User: The target is the large polyvalent protein-associated domain-containing protein from Bacteroides: MKKEQIDWQAYRKELLSSLSNERLWSLGCPSGENFHLENIADLEDEIAAIDRGDFDMILEKHEEFPELFDDCLLSDSDFPTTISNNPGEN

The starting nanobody, numbered sequentially like the target, is: QVQLVESGGGLVQVGGSLRLSCVVSGSFSSRANMGWYRQAPGKRREMVADINGDGDTAYAGSVKGRFTISRDNAKKTSYLQMNNVKPEDTGVYYCRLALSREYWGQGTQVTVSS

Modelled complex:
């Protein structure tokens, strides 16, 4: 998976949604509290990596599961007709 | 593409039992968290049961001792065994898969009748 094909802001939005849910549910389930706290920390680490531009950390973390990004890919609609869907090409 | 399909919902009598299943289609990580969540009309979605990749489980207090979550990674499936169901267990039950981001099924209706 090439990092330039991923819509990192769309992925970040998915992480924020998951983080909001993990925080909510950590308050509602004492027996699962450590479970949700670990998930929260992992999500915060990935969000911070996106914000500093360290996309390689995320790709390495999820190397065995590239389908994680399938609905967060840039498409032809994200690139006008005069520009290919690979922004590094002429 | 990751998709989750719930099954096993339906009508069940108070005190009865029901088993929900959630099958993941596409690639599946054994490290992913799987869970069951429910929503009754006019209420927000709430956690029912979670299971992580190590097999650790967590339950809402209202279902602890009555419901059991399990997973079969070879079949890409999570199960929610619902025993001794009560009227307050009525709602739409959603499967959740989480590996950093989350995925949701479309839900299956469980209705507990007296």
């Amino acid at each position: 998976m090439k990092k330039e094909q991923i819509d990192w802001q769309a992925y970040r939005k998915e992480l924020l949604s998951s983080l909001s849910n993990e925080r909510l549910w950590s308050l509602g389930c004492p027996s699962g509290e450590n479970f949700h706290l670990e998930n929260i920390a992992d999500l915060e680490d990935e969000i911070a990596a996106i914000d500093r531009g360290d996309f390689d950390m995320i790709l390495e973390k999820h190397e065995e599961f590239p389908e994680l990004f399938d609905d967060c890919l840039l498409s032809d609609s994200d690139f006008p007709t005069t520009i290919s869907n690979n922004p590094g090409e002429n | 593409q990751v998709q989750l399909v719930e099954s096993g919902g339906g009508l069940v009598q108070v005190g009865g039992s029901l088993r929900l299943s959630c099958v993941v289609s596409g690639s599946f990580s054994s490290r992913a968290n799987m869970g069951w969540y429910r929503q009754a009309p006019g209420k927000r979605r709430e956690m029912v049961a979670d299971i992580n990749g190590d097999g650790d489980t967590a339950y809402a207090g209202s279902v602890k001792g009555r419901f059991t979550i399990s997973r079969d990674n070879a079949k890409k499936t999570s199960y929610l065994q619902m025993n001794n169901v009560k009227p307050e267990d009525t709602g739409v039950y959603y499967c959740r898969l989480a590996l950093s981001r989350e995925y949701w099924g479309q839900g299956t209706q469980v209705t507990v009748s007296s």

Model: All structures and binding effects described here are computed, not measured.

User: What does the mutation R101K do in the binder's CDR3?

Model: The calculation has no real preference. Lysine keeps arginine's contacts with target Y11, E14 and L68, including a hydrogen bond to the L68 backbone. Salt bridges to target E14 and D71 disappear, apparently at little cost. The starting design remains the parent sequence.

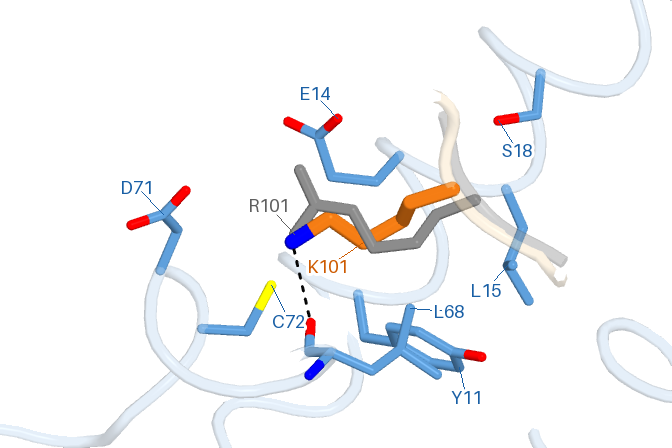
R101K is shown near target E14, L68 and D71, with the old side chain gray, the new one orange and target residues blue. Only one of the repeated predictions is pictured each time, with dashes for its possible hydrogen bonds; a bond that most other predictions lack is treated as absent in the text.

User: What about S27D, D56E and R96L together?

Model: This candidate is strongly disfavored, and its binding position cannot be modelled reliably. In the parent sequence, binder S27 hydrogen-bonds to target E67, and binder R96 pairs with target E22. Making the binder more negative against an acidic surface may hurt, but no single mutation can be blamed.

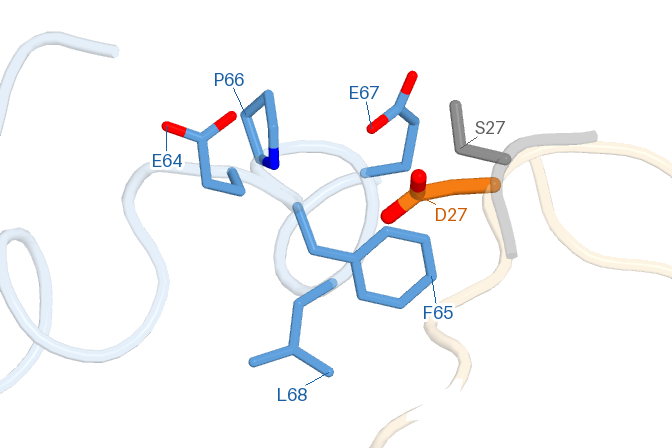
S27D, overlaid on the earlier design's pose, is shown near target F65 and E67.

User: And A98Y in CDR3?

Model: The calculation favors it, so it joins the parent sequence. Alanine makes no lasting contact, whereas tyrosine lies against target E22 and N39, probably filling unused space. Binder Y37 also gains a hydrogen bond to target H36.

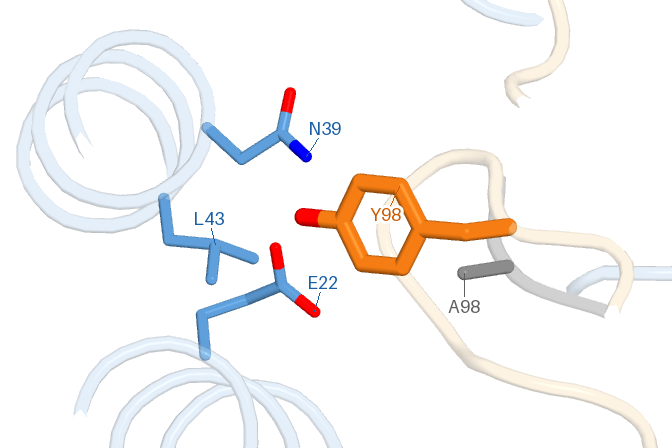
A98Y is shown with target E22, N39 and L43.

User: How does S100Y fare in the same loop?

Model: It is heavily disfavored. Serine hydrogen-bonds to target E46 and H62, and through its backbone to target S18. Tyrosine touches target H62, F65 and L68 but makes none of those bonds, suggesting that a ring cannot replace this polar network.

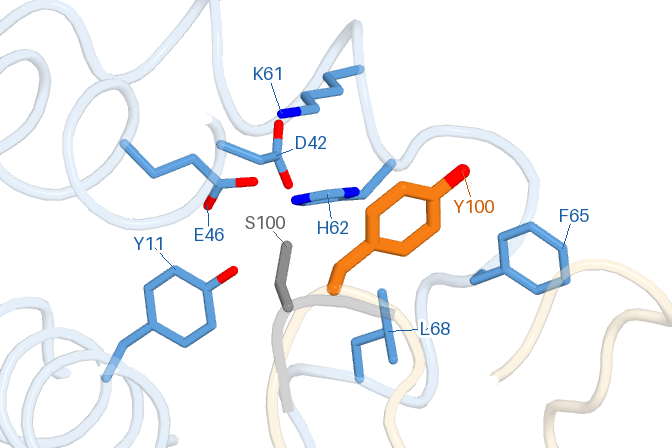
S100Y appears among target E46, H62, F65 and L68.

User: What happens with its neighbor, L99K?

Model: This mutation is favored and carried forward. Leucine contacts only target F65. Lysine preserves that contact and adds a salt bridge to target E64, plus hydrogen bonds to target H62 and the K61 backbone. Its hydrocarbon stem and charged tip seem to suit this mixed surface.

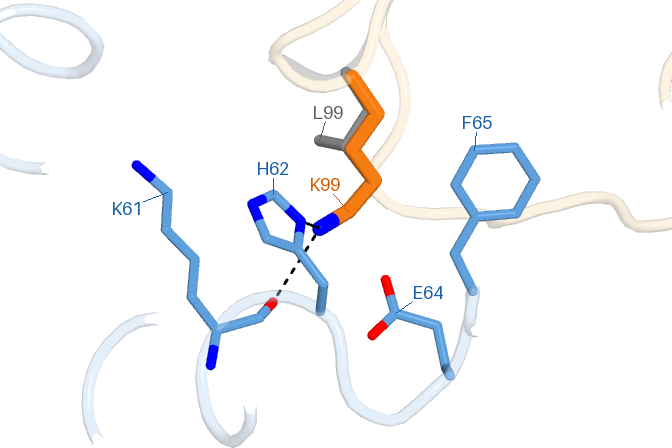
L99K is drawn beside target K61, H62, E64 and F65.

User: Suppose A58S, K99R and S100L are combined?

Model: The calculation disfavors them by a wide margin. In CDR2, S58 gains a hydrogen bond to the backbone of target E33. However, binder R99 keeps only the bond to target H62, and binder L100 loses the bonds to target E46 and H62. Either CDR3 change could be responsible.

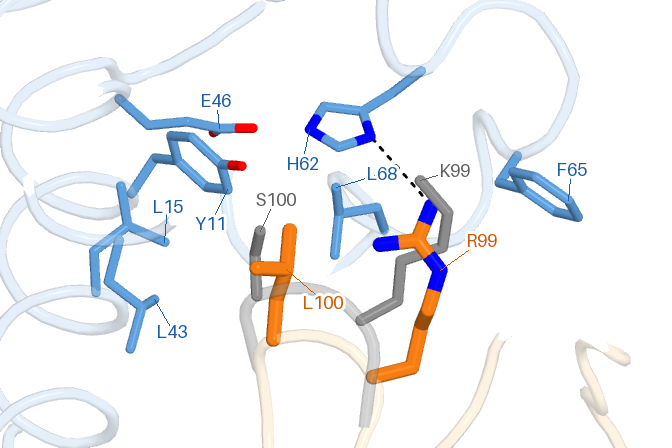
S100L and K99R are shown with target E46, H62 and F65.

User: What about N33R in CDR1?

Model: It makes little difference and is not kept. Asparagine only grazes target F35 and N39. Arginine rests against F35, but contacts elsewhere are both gained and lost, perhaps cancelling out.

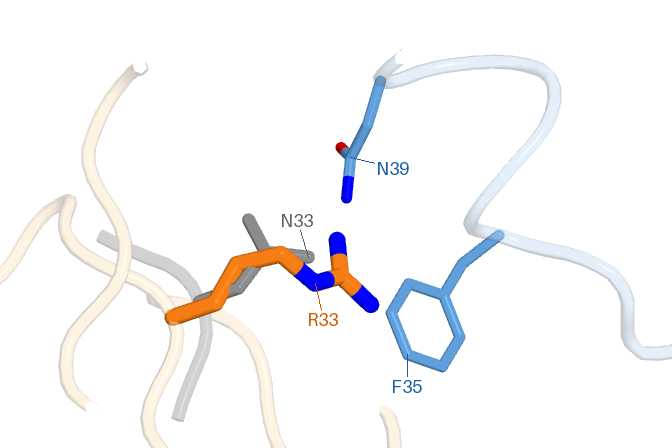
N33R appears beside target F35 and N39.

User: And Y98F?

Model: The result is neutral, so tyrosine stays. Phenylalanine retains the contacts with target E22 and N39 and adds L43, suggesting that the ring matters more than the hydroxyl.

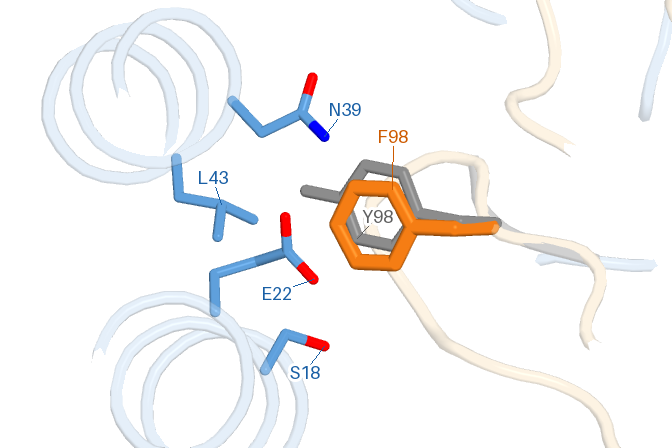
Y98F is drawn with target E22, N39 and L43.

User: What does R101K do in the current parent sequence?

Model: Again it is neither favored nor disfavored, and arginine stays. Lysine gives up the salt bridges to target E14 and D71, but reaches target Y11 and still bonds to the L68 backbone.

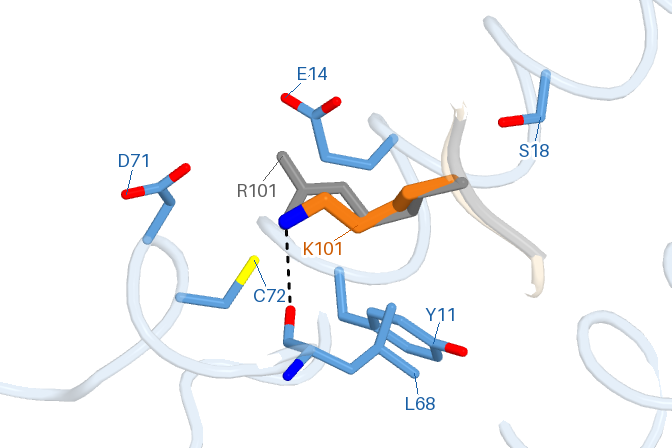
R101K is shown among target Y11, E14, L68 and D71.

User: How does N33W compare?

Model: It comes out level with the parent sequence, which stands. Tryptophan meets target F35 and N39 more fully than asparagine, but binder D50 and N52 lose touch with F35, so it may simply trade contacts.

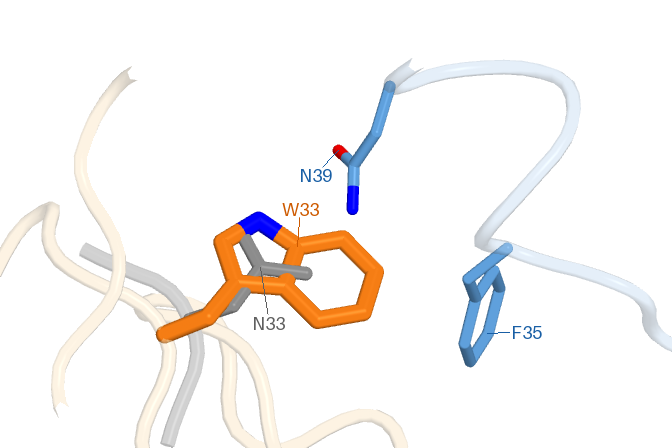
N33W is shown next to target F35 and N39.

User: What about E102F in CDR3?

Model: The calculation strongly disfavors it. Glutamate hydrogen-bonds to target N21 and W25, despite sitting near the negative charge of target E22. Phenylalanine leans on target S18 and E22 without those bonds, a loss that seems to outweigh any relief from repulsion.

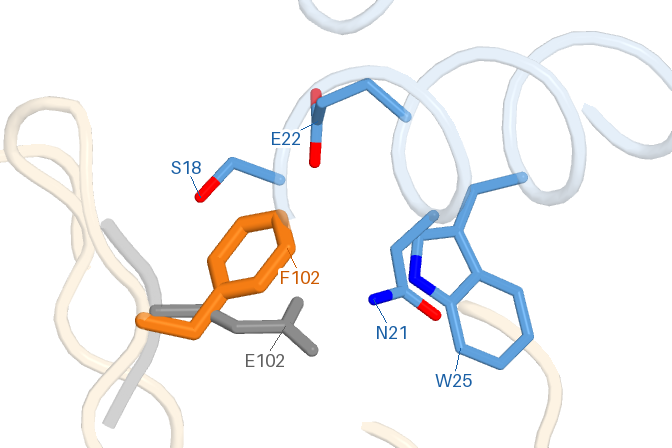
E102F appears with target S18, N21, E22 and W25.

User: And S100G?

Model: This candidate is sharply disfavored. Glycine loses serine's bonds to target S18, E46 and H62 and only brushes the surface. Since both a larger and a smaller residue fare badly, the missing bonds are a likelier common cause than crowding.

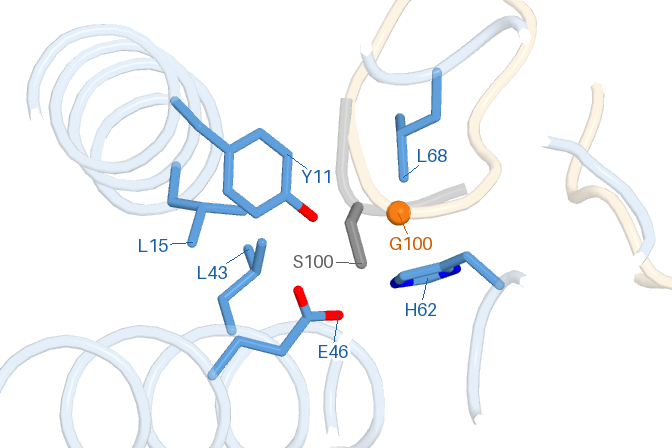
S100G is drawn near target E46, H62 and L68.

User: What does E102V do?

Model: It is disfavored by a large margin. Valine touches target S18 and N21 but, like phenylalanine, lacks the hydrogen bonds to target N21 and W25. That again points to a need for a polar side chain.

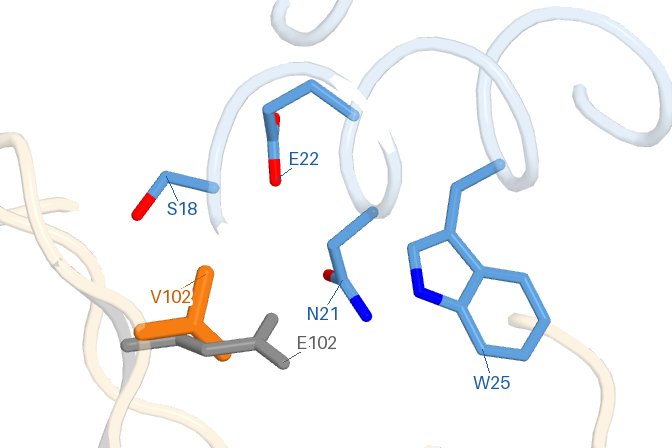
E102V is shown beside target S18, N21 and W25.

User: How about S27M in CDR1?

Model: The calculation disfavors it, though less severely. Methionine keeps the contacts with target F65 and E67 and reaches L68, but this apparently does not repay the loss of serine's hydrogen bond to E67.

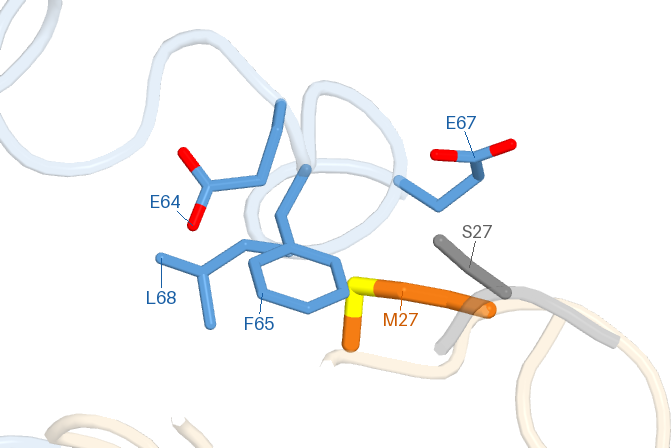
S27M appears near target F65, E67 and L68.

User: And R101W?

Model: Tryptophan is strongly disfavored here. It contacts target H62, F65 and L68, abandoning target E14, D71 and the L68 backbone bond. Because lysine loses the salt bridges harmlessly, the cost more likely comes from the lost backbone bond, the lost E14 contact or the ring's bulk.

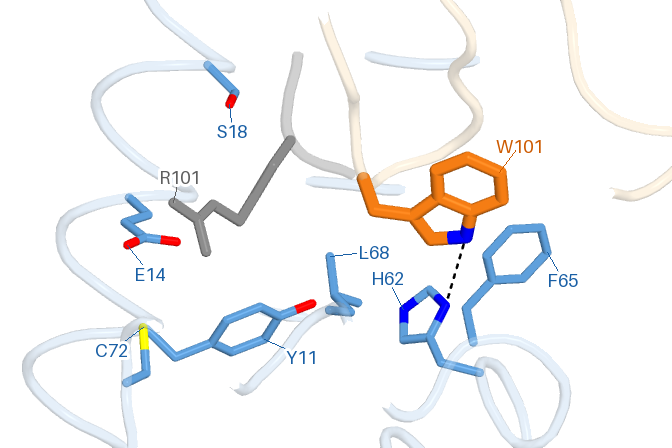
R101W is drawn with target E14, H62, F65 and L68.

User: What happens when N33R, N52G and R101K come together?

Model: The combination is favored and becomes the parent sequence. Binder R33 settles against target F35, while CDR2 position 52 lets go of it. Binder K101 keeps the target L68 backbone bond and, this time, the D71 salt bridge. N33R and R101K are each neutral alone, so glycine may help by making room for R33, but no candidate isolates N52G.

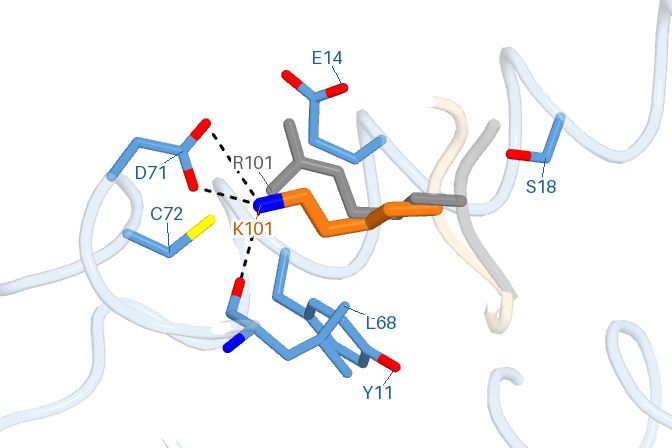
R101K is shown with target Y11, E14, L68 and D71.

User: What about Y59Q in CDR2?

Model: The calculation is indifferent, and tyrosine stays. It only skims target E33, and glutamine makes no consistent contact, so little seems to be at stake.

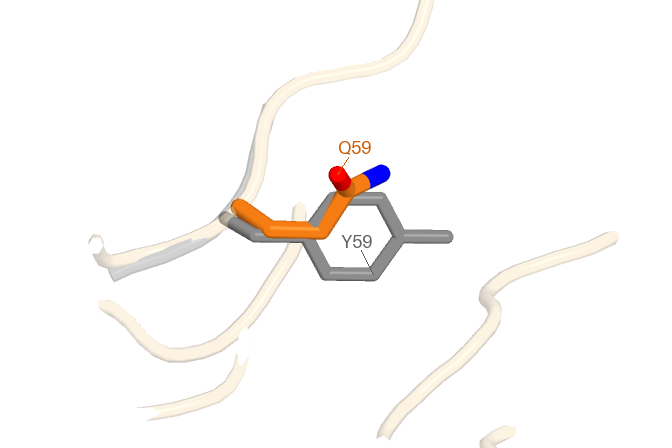
Y59Q is shown with no target residue close enough to draw.

User: And Y98E?

Model: That mutation is heavily disfavored. Tyrosine's contact with target N39 fades, and binder S29 loses its hold on target E64 and F65. Removing the ring and placing a negative charge near target E22 may both contribute.

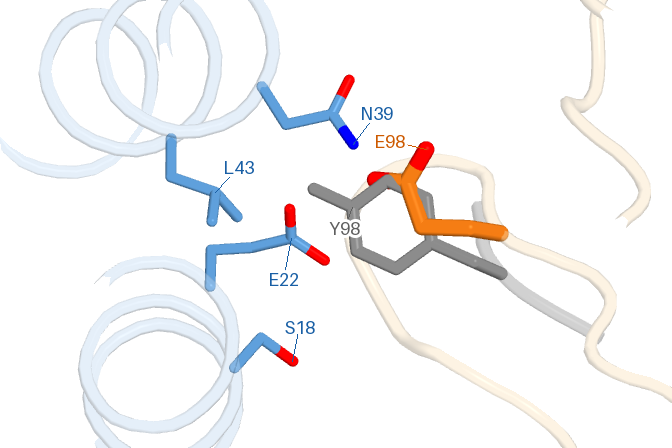
Y98E appears beside target E22, N39 and L43.

User: How does R33I fare?

Model: The outcome is essentially unchanged, so arginine stays. Isoleucine also sits against target F35, suggesting that this contact needs no positive charge.

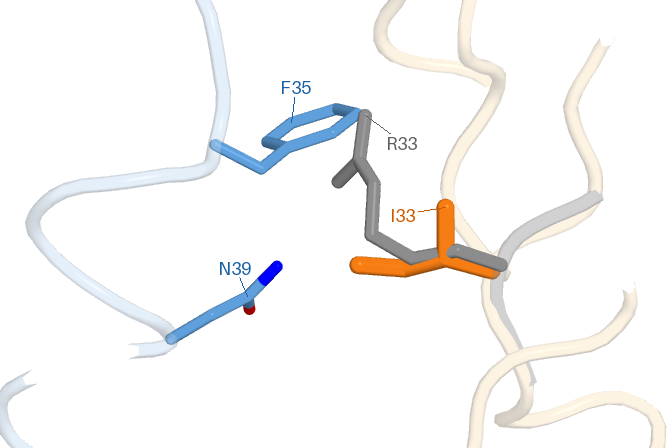
R33I is drawn with target F35 and N39.

User: Which design is best overall?

Model: The one carrying N33R, N52G, A98Y, L99K and R101K, which the calculation strongly favors over the start: QVQLVESGGGLVQVGGSLRLSCVVSGSFSSRARMGWYRQAPGKRREMVADIGGDGDTAYAGSVKGRFTISRDNAKKTSYLQMNNVKPEDTGVYYCRLYKSKEYWGQGTQVTVSS

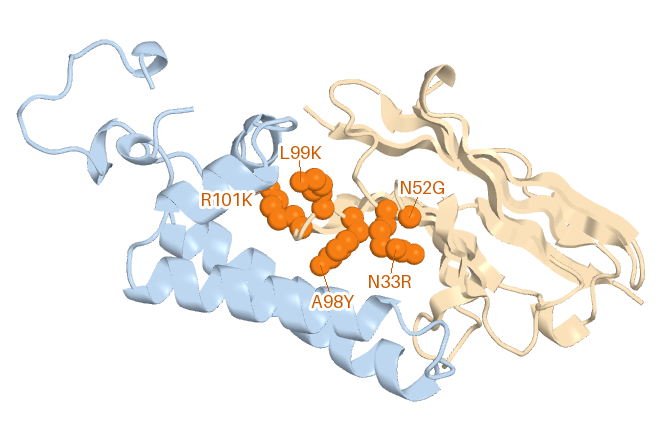
The whole final complex is shown with the target pale blue, the binder pale orange and side chains that differ from the start as orange spheres.

User: What does this target want from a binder?

Model: The predictions favor an interface centered on CDR3, with well-placed polar groups. They prefer an aromatic ring at binder position 98, against target N39, and lysine at 99, reaching target H62, E64 and F65. Serine at 100 bonds to target S18, E46 and H62. Either lysine or arginine suits 101, beside target E14 and L68, and glutamate at 102 bonds to target N21.

Around this core, the predictions favor serine at binder position 27, bonded to target E67. Binder R96 pairs with target E22, and framework Y37 and W104 rest against target W25, though none of these is tested alone. Binder positions 33 and 59 tolerate the substitutions tried.

The changes to avoid, by these predictions, are hydrophobic replacements for the hydrogen-bonding residues at 27, 100 and 102, glycine at 100, tryptophan at 101 and glutamate at 98.